# Side-chain swaps in a minibinder against a bacterial DUF6265 protein

The surface covered by the binder, on a bacterial DUF6265 domain-containing protein, consisted of strands rich in nonpolar side chains, bordered by polar loops and scattered charges. The starting design, an 81-residue helical minibinder, met it mainly through its N-terminal loop and third helix. All structures were models, and every gain, loss or lack of change was a computed estimate rather than a measurement.

Target sequence: MKQIFFWFALSLLFACQSKVKPSVTEASKYPELKKTEWLLGAWQKQSAKGILTESWLQLNDSTFIGRSFFVSGGDTLSSESIRLEQRNNKLYYIPTVADQNEGKAITFVKTSMTDSAVIFENPEHDFPQKIEYRFQKPDSLIAEISAIINYSQKSIVFRMGKTK

Starting binder sequence: PMVVSKKEVIERGREIAAFGVSTPEQAESLLELAEEAETNPEALLLLSIMVARHEARGGTLSAEDFAEARREMEEILRRQQ

Modelled complex:
């Protein structure tokens, strides 16, 4: 009788401690990720050649998810998923491009940050080796991808505006 | 945005030039683009778009696709001194 009662009491204790995902993410728990919160939202660059879109949302306490598309003439010509996640005191930028790199993600690590800019690098990648985001208030996002080629930095710049 | 594998994009572009186009002029255009893409990230991006367009259209590229790519390549080269 006592052992059955103890067994039920222990079972209830474990049920009460079942994990639910924390309902509150405090930016102070993940301060490196919080410093990039200006990235959250939807961004686009319209041109005669097509439309580049990039959107960012918070997935959980330690992770933002980005999606990037380039669409021209009804065709999706670039599709990219990005994990931006803090692990301990490091911030990682982890893109996956459909049908490239045998489906493997490519990891870039933060090397520099300000209140309005962040740089991620992977010197082992052929292009890009560096990815930079710059926020220009109130509503401009600049993405720059670059690498050292023939001893000089070569880059491509995407100037995007916030969408409603 | 627009992260690529440079080696893979260039190999794919050369493969399309060899097996996936209808005329010698189209093959030459892709090979010239692939050569420039070795050292020019804007050409690399243009090549990646042509590769993606070829896939999106069931393994084909139109004469208009090549005409557009030629105009873009001329602009890219003009910006380089």
């Amino acid at each position: 009788m006592k052992q059955i009662f103890f067994w039920f009491a222990l079972s209830l204790l474990f049920a009460c401690q079942s994990k639910v995902k924390p309902s509150v993410t405090e930016a102070s728990k993940y301060p490196e990720l919080k410093k990039t919160e200006w990235l959250l939202g939807a961004w686009q660059k319209q041109s005669a050649k097509g439309i580049l879109t990039e959107s960012w949302l918070q997935l959980n306490d330690s992770t933002f998810i980005g999606r990037s598309f380039f669409v021209s003439g009804g065709d999706t010509l670039s599709s990219e998923s990005i994990r931006l996640e803090q692990r301990n005191n490091k911030l990682y930028y982890i893109p996956t491009v459909a049908d490239q790199n045998e489906g493997k993600a490519i990891t870039f690590v933060k090397t520099s940050m300000t209140d309005s800019a962040v740089i991620f690098e992977n010197p082992e990648h052929d292009f890009p080796q560096k990815i930079e985001y710059r926020f220009q208030k109130p509503d401009s996002l600049i993405a720059e991808i670059s690498a050292i080629i023939n001893y000089s930095q070569k880059s491509i710049v995407f100037r995007m505006g916030k969408t409603k | 945005p627009m992260v690529v594998s440079k080696k893979e994009v260039i190999e794919r572009g050369r493969e399309i030039a060899a097996f996936g186009v209808s005329t010698p002029e189209q093959a030459e255009s892709l090979l010239e683009l692939a050569e420039e893409a070795e050292t020019n990230p804007e050409a690399l991006l243009l090549l990646s778009i042509m590769v993606a367009r070829h896939e999106a259209r069931g393994g084909t590229l139109s004469a208009e696709d090549f005409a557009e790519a030629r105009r873009e390549m001329e602009e890219i080269l003009r910006r380089q001194q």

All swaps were in the binder. Each variant was built from and compared with the working design, the best obtained up to that point.

## The N-terminal loop and adjoining helices

Changing lysine 6 to methionine and arginine 53 to alanine strengthened the modelled interaction. Met6, in the first helix, kept lysine's contacts with target Asp126 and also reached Phe127, a plausible partner for a nonpolar chain. Ala53, in the third helix, lay against target Leu77 as arginine had. Their contributions were not separated, and both entered the working design.

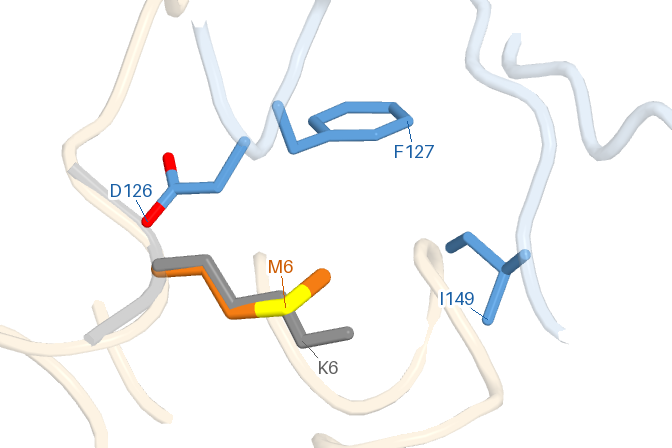
Lysine 6 to methionine near Asp126, Phe127 and Ile149, with the old side chain gray, the new one orange and target residues blue. Here and below, any dashes link polar atoms that lie close in one sampled model; a bond that most other predictions lack is treated as absent in the text.

Proline 1 to methionine, valine 3 to glutamate and methionine 6 to lysine were together strongly disfavored by the calculation. The variant could not be placed reliably on the target. Binder Val3 had nestled among target Glu80, Pro95, Val97 and Pro128, so glutamate may have brought charge into a largely nonpolar site beside another acid.

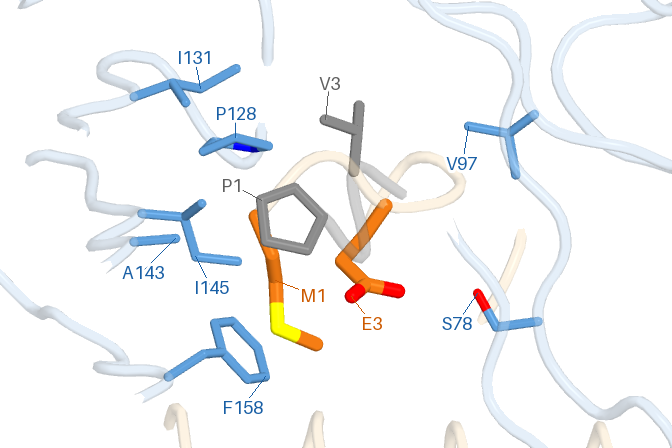
Valine 3 to glutamate and proline 1 to methionine, overlaid on the earlier pose, near target Val97, Pro128, Ala143 and Phe158.

Computed binding also fell sharply with valine 3 to threonine, serine 5 to threonine and lysine 7 to aspartate. No dependable binding geometry emerged. Binder Ser5 and Lys7 had made backbone hydrogen bonds to target Gln100 and Asp126, respectively. A hydroxyl in the valine's site or an acid near Asp126 could have been responsible.

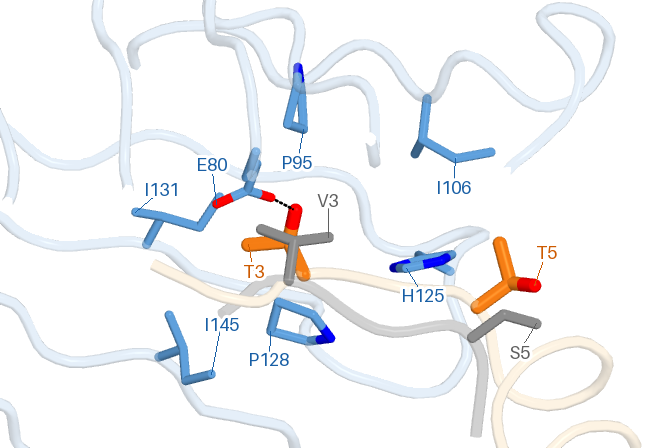
Valine 3 to threonine and serine 5 to threonine, with target Glu80, Pro95, His125 and Pro128.

The calculation favored proline 1 to methionine, methionine 2 to phenylalanine and alanine 53 to arginine. Met1 retained proline's packing on target Ala143 and Phe158, reached Met160 and added backbone hydrogen bonds to Glu80, Tyr93 and Tyr133. Phe2 extended its predecessor's packing to target Ser78 and Ile145. The restored Arg53 now bonded to the target's Ser72 backbone and formed a salt bridge with Asp75. Fuller nonpolar coverage and charge pairing may both have helped, and all three swaps were carried forward.

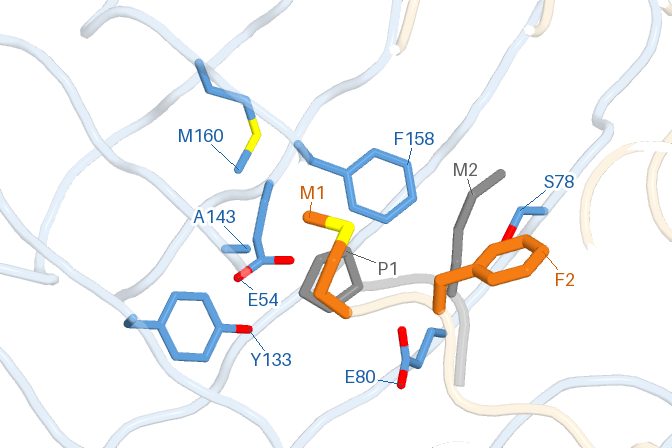
Proline 1 to methionine and methionine 2 to phenylalanine, with target Glu80, Tyr133, Ala143, Phe158 and Met160.

## The third helix and its neighbors

With serine 5 to alanine and leucine 45 to histidine, the modelled interaction became much weaker. The binder shifted: His45 met target Phe70 in place of Ile156 and Phe158, while Ala5 bonded through its backbone to target Glu80 instead of Gln100. Backbone bonds to the target's His125–Phe127 loop disappeared. The polar histidine may have been a poor match for leucine's hydrophobic site.

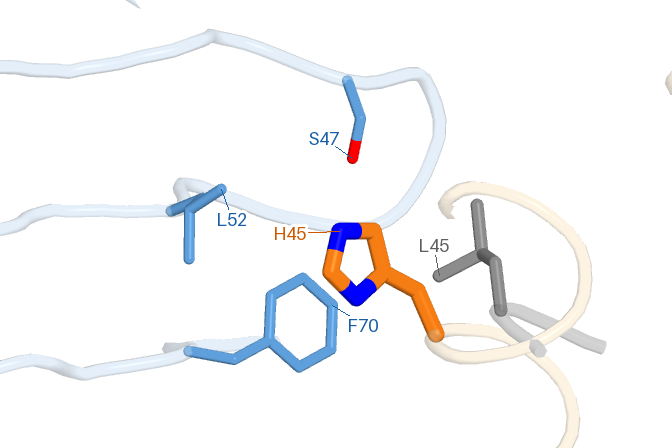
Leucine 45 to histidine, with the old binder overlaid on the new pose, near target Ser47, Leu52 and Phe70.

Methionine 1 to arginine, proline 41 to valine and glutamate 42 to aspartate lowered computed binding steeply. Arg1 paired with target Glu54 but lost methionine's packing on Ala143 and Met160. In the third helix, Val41 gave up target Ile149, and Asp42 lost a marginal contact with Ile156. The pose moved, and binder Ser5 and Glu8 released target Gln100. The new salt bridge apparently could not compensate.

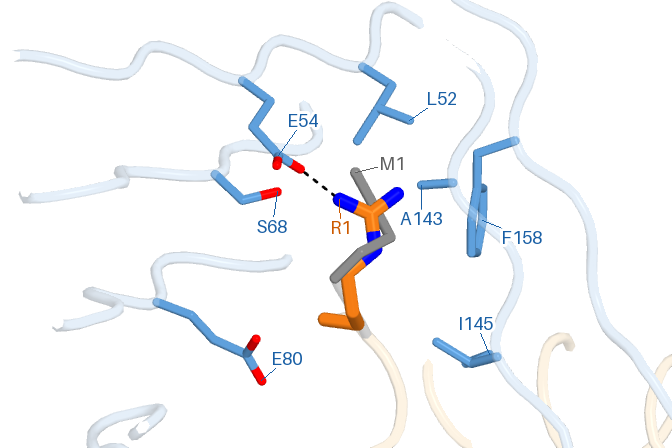
Methionine 1 to arginine, with target Leu52, Glu54, Glu80, Ile145 and Phe158.

Computed binding went up with isoleucine 49 to phenylalanine, glutamate 55 to arginine and methionine 73 to arginine. The larger Phe49 spanned target Phe70 and Leu77, where isoleucine had reached only Phe70. Arg55 formed a salt bridge with target Asp99, whereas glutamate had made no lasting contact. Position 73, in the fourth helix, had no stable target partner before or after. The third-helix swaps were thus the likelier contributors, and all three joined the working design, although binder Met6 no longer touched target Phe127.

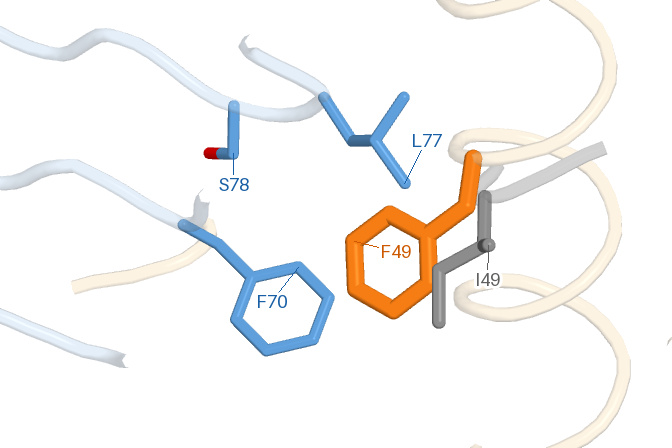
Isoleucine 49 to phenylalanine, with target Phe70, Leu77 and Ser78.

Valine 9 to isoleucine with arginine 57 to tyrosine was heavily disfavored by the calculation. Ile9, in the first helix, made fuller contact with target Gln100. Tyr57 replaced a salt bridge to target Asp75 with a hydrogen bond and packing, while binder Arg53 lost its bonds to Asp75 and the Ser72 backbone. This suggested that Asp75 was better served by positive charge.

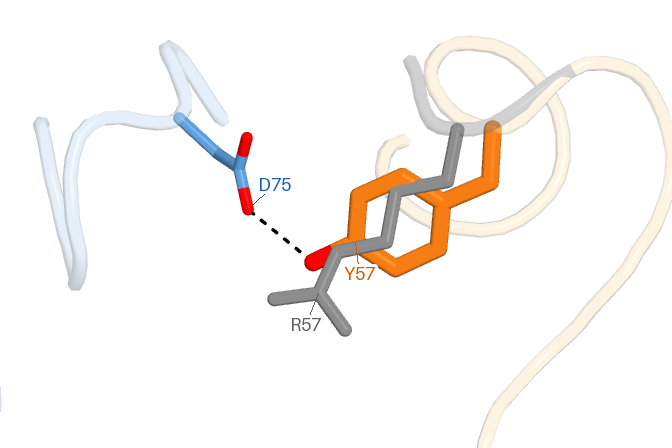
Arginine 57 to tyrosine beside target Asp75.

## The bordering loops and central strands

The modelled interaction weakened with methionine 6 to phenylalanine, arginine 55 to lysine and glutamate 72 to aspartate. Phe6 added packing on target Phe127, Lys55 preserved the salt bridge to Asp99, and Asp72 formed one with target Lys49, which glutamate had only rested against. These seemingly useful contacts did not explain the decline.

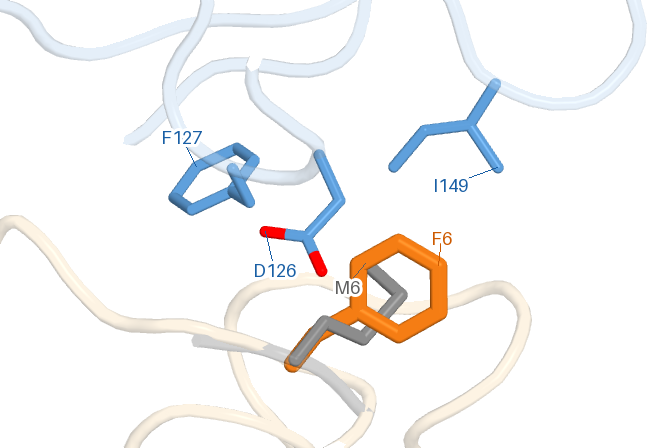
Methionine 6 to phenylalanine, with target Asp126, Phe127 and Ile149.

Proline 41 to alanine and phenylalanine 49 to methionine reduced computed binding. The smaller Ala41 kept target Phe127 and Ile156 but lost Ile149 and Lys154. Met49 still touched target Phe70 and Leu77, though perhaps less snugly than the ring. A new salt bridge from binder Glu75 to target Lys49 evidently did not make up the difference.

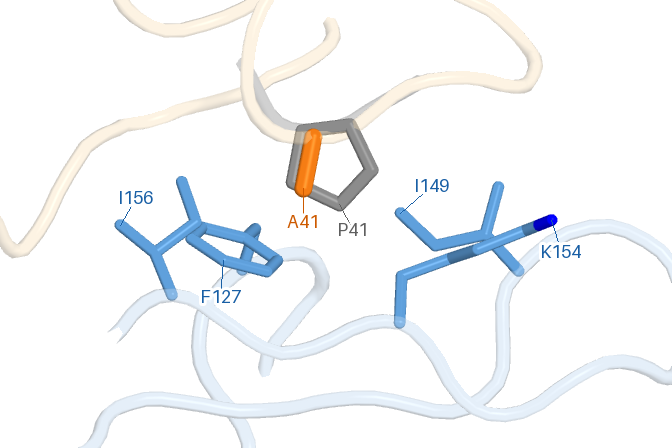
Proline 41 to alanine, with target Phe127, Ile149, Lys154 and Ile156.

Phenylalanine 2 to leucine, serine 5 to histidine and threonine 39 to aspartate left computed binding essentially unchanged. Leu2 lost target Phe70 and Ser78, while His5 added packing around Val97, Ile106 and His125. Asp39, in the second helix, traded target Ile149 for a hydrogen bond to Asn150 and a salt bridge to Lys154. Gains and losses may have cancelled, and the working design was kept.

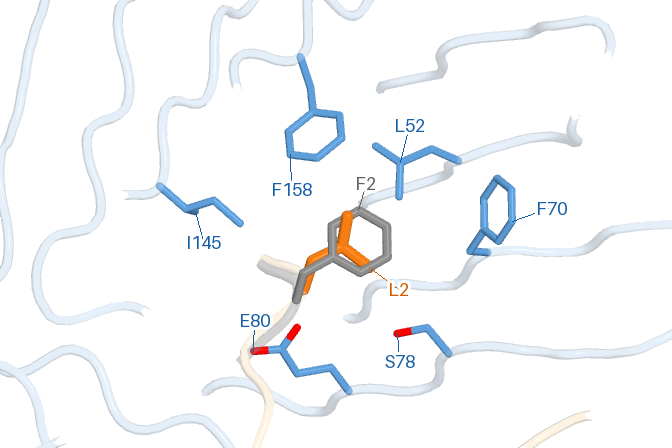
Phenylalanine 2 to leucine, with target Leu52, Phe70, Ser78 and Phe158.

The calculation strongly disfavored lysine 7 to asparagine with arginine 53 to phenylalanine. Asn7 preserved the backbone bond to target Asp126 but removed a positive charge near it. Phe53 lay against target Asp75 and Leu77 without arginine's salt bridge or hydrogen bonds to Ser72. Since alanine had been tolerated there earlier, a bulky nonpolar ring against the acid may have added to the cost.

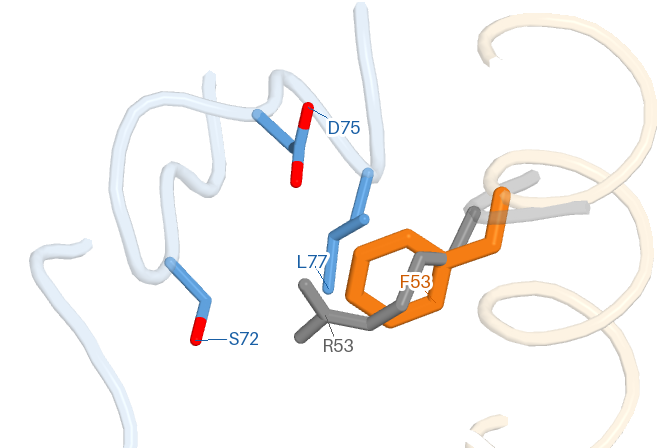
Arginine 53 to phenylalanine, with target Ser72, Asp75 and Leu77.

A large drop in computed binding followed methionine 1 to arginine, glutamate 38 to tyrosine and proline 41 to tyrosine. Arg1 gained polar contacts with target Glu54 and Ser68 but lost Met160 and the backbone bonds to Glu80 and Tyr93. Position 38 still only grazed target Ile149, and Tyr41 kept proline's partners. Burying arginine among nonpolar residues was a possible cause, though no variant tested it alone.

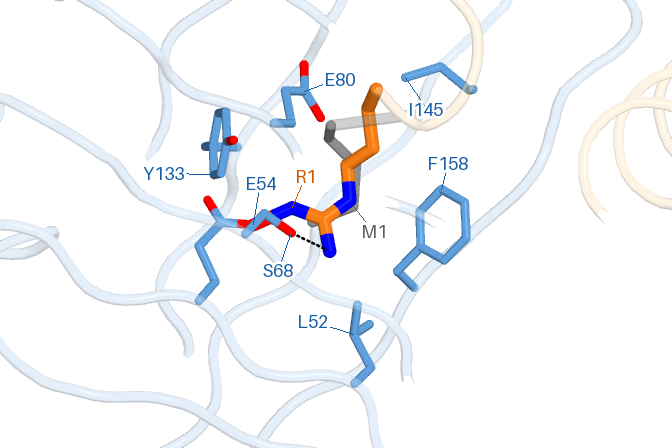
Methionine 1 to arginine, with target Leu52, Glu54, Ser68, Ile145 and Phe158.

## The target's histidine loop and the strands opposite

Valine 4 to aspartate, serine 48 to threonine and alanine 52 to leucine made the modelled interaction far weaker. Asp4 lost valine's backbone bonds to target His125 and Phe127, along with its packing on Phe127, and sat near the like-charged Glu80. In the third helix, Thr48 lost a faint contact with target Leu77, while Leu52 kept Leu77 and added Ser78. Disruption at position 4 seemed the likeliest cause.

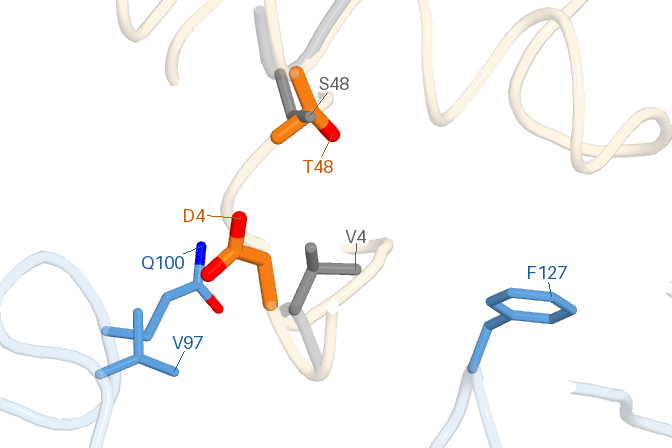
Valine 4 to aspartate and serine 48 to threonine, with target Val97, Gln100 and Phe127.

Methionine 6 to glutamine, glutamate 8 to asparagine and proline 41 to glutamate were strongly disfavored by the calculation. The binder's placement became uncertain, so no new contacts could be assigned. Binder Met6 had engaged target Asp126, and Glu8 had engaged Gln100 and Asn101. Glutamate at position 41 may have clashed chemically with the nonpolar target residues Phe127, Ile149 and Ile156.

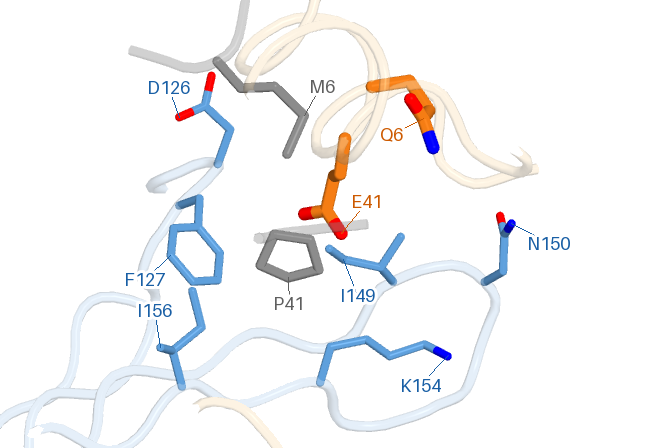
Methionine 6 to glutamine and proline 41 to glutamate, overlaid on the earlier pose, near target Asp126, Phe127, Ile149 and Ile156.

Computed binding went down with valine 4 to serine, glutamate 8 to aspartate and glutamate 42 to aspartate. Ser4 merely brushed target His125 and Phe127, without valine's backbone bonds. The shorter Asp8 lost target Gln100 and Asn101 and approached the acidic Glu102, while Asp42 loosened its contact with Ile156. Each smaller side chain apparently fitted less well.

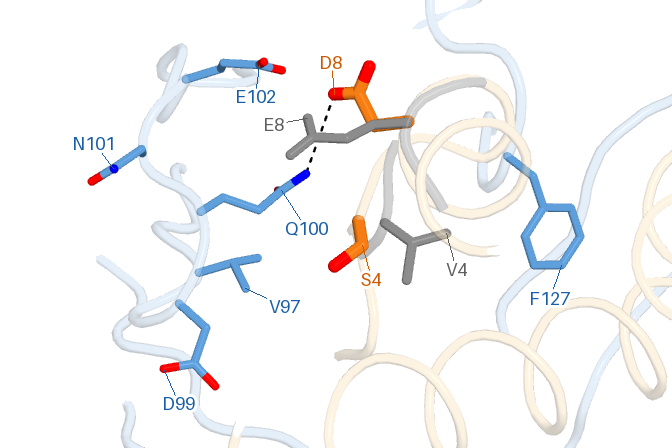
Valine 4 to serine and glutamate 8 to aspartate, with target Gln100, Asn101, Glu102 and Phe127.

Phenylalanine 2 to leucine, phenylalanine 49 to valine and arginine 53 to methionine greatly weakened the modelled interaction. Leu2 lost target Leu52, Phe70 and Ser78, and Val49 no longer reached Leu77. Met53 kept target Leu77 but lost the bonds to Ser72 and Asp75. Leu2 had also appeared in a neutral variant, so the combined losses probably mattered more than that swap alone.

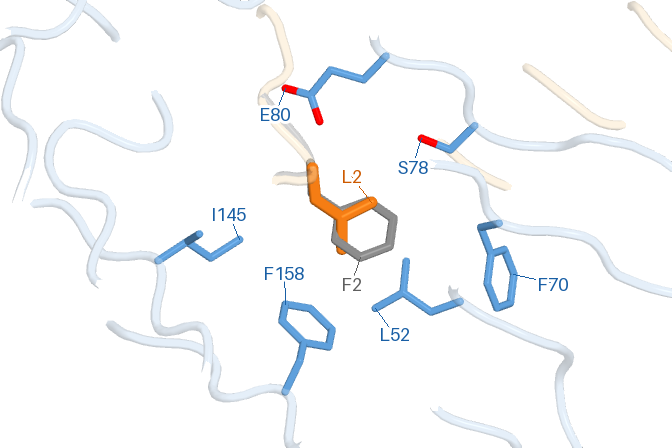
Phenylalanine 2 to leucine, with target Leu52, Phe70, Ser78, Glu80 and Phe158.

## The interface as a whole

The best design carried Met1, Phe2, Met6, Phe49, Arg55 and Arg73, with Arg53 restored. Its interface was confidently modelled, and its predicted binding was far stronger than that of the starting design.

Final binder sequence: MFVVSMKEVIERGREIAAFGVSTPEQAESLLELAEEAETNPEALLLLSFMVARHRARGGTLSAEDFAEARREREEILRRQQ

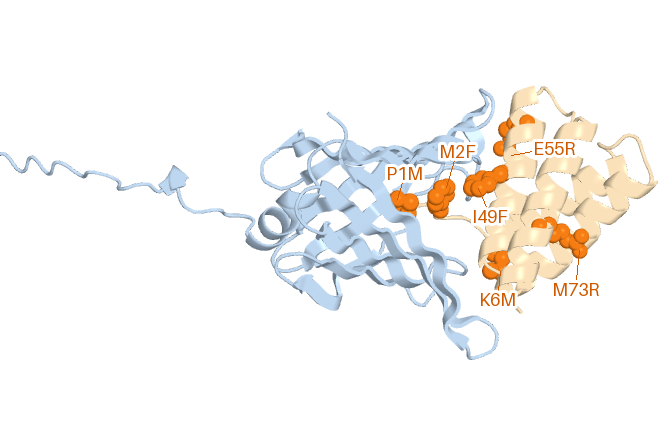
The final complex, with the target pale blue, the binder pale orange and side chains differing from the start shown as orange spheres.

Because swaps were always combined, preferences at single positions remained inferences. The predictions favored a nonpolar binder N-terminus: Met1 and Phe2 covering the strands around target Leu52 and Phe158, Val3 beside Pro95 and Pro128, and Val4 against Phe127. Backbone bonds held this segment and binder residues 5 to 7 to target Glu80, Gln100 and the His125–Phe127 loop, with methionine preferred at 6 and glutamate at 8.

Along the third helix, the predictions favored Pro41 and Leu45 against target Ile156 and an aromatic ring at 49 across Phe70 and Leu77. They also favored arginines at 53 and 57 facing target Asp75, and at 55 facing Asp99. The changes to avoid, on these calculations, were polar or charged side chains at binder positions 1, 3, 4, 41 and 45, smaller ones at 49, and uncharged replacements for the arginines paired with target Asp75.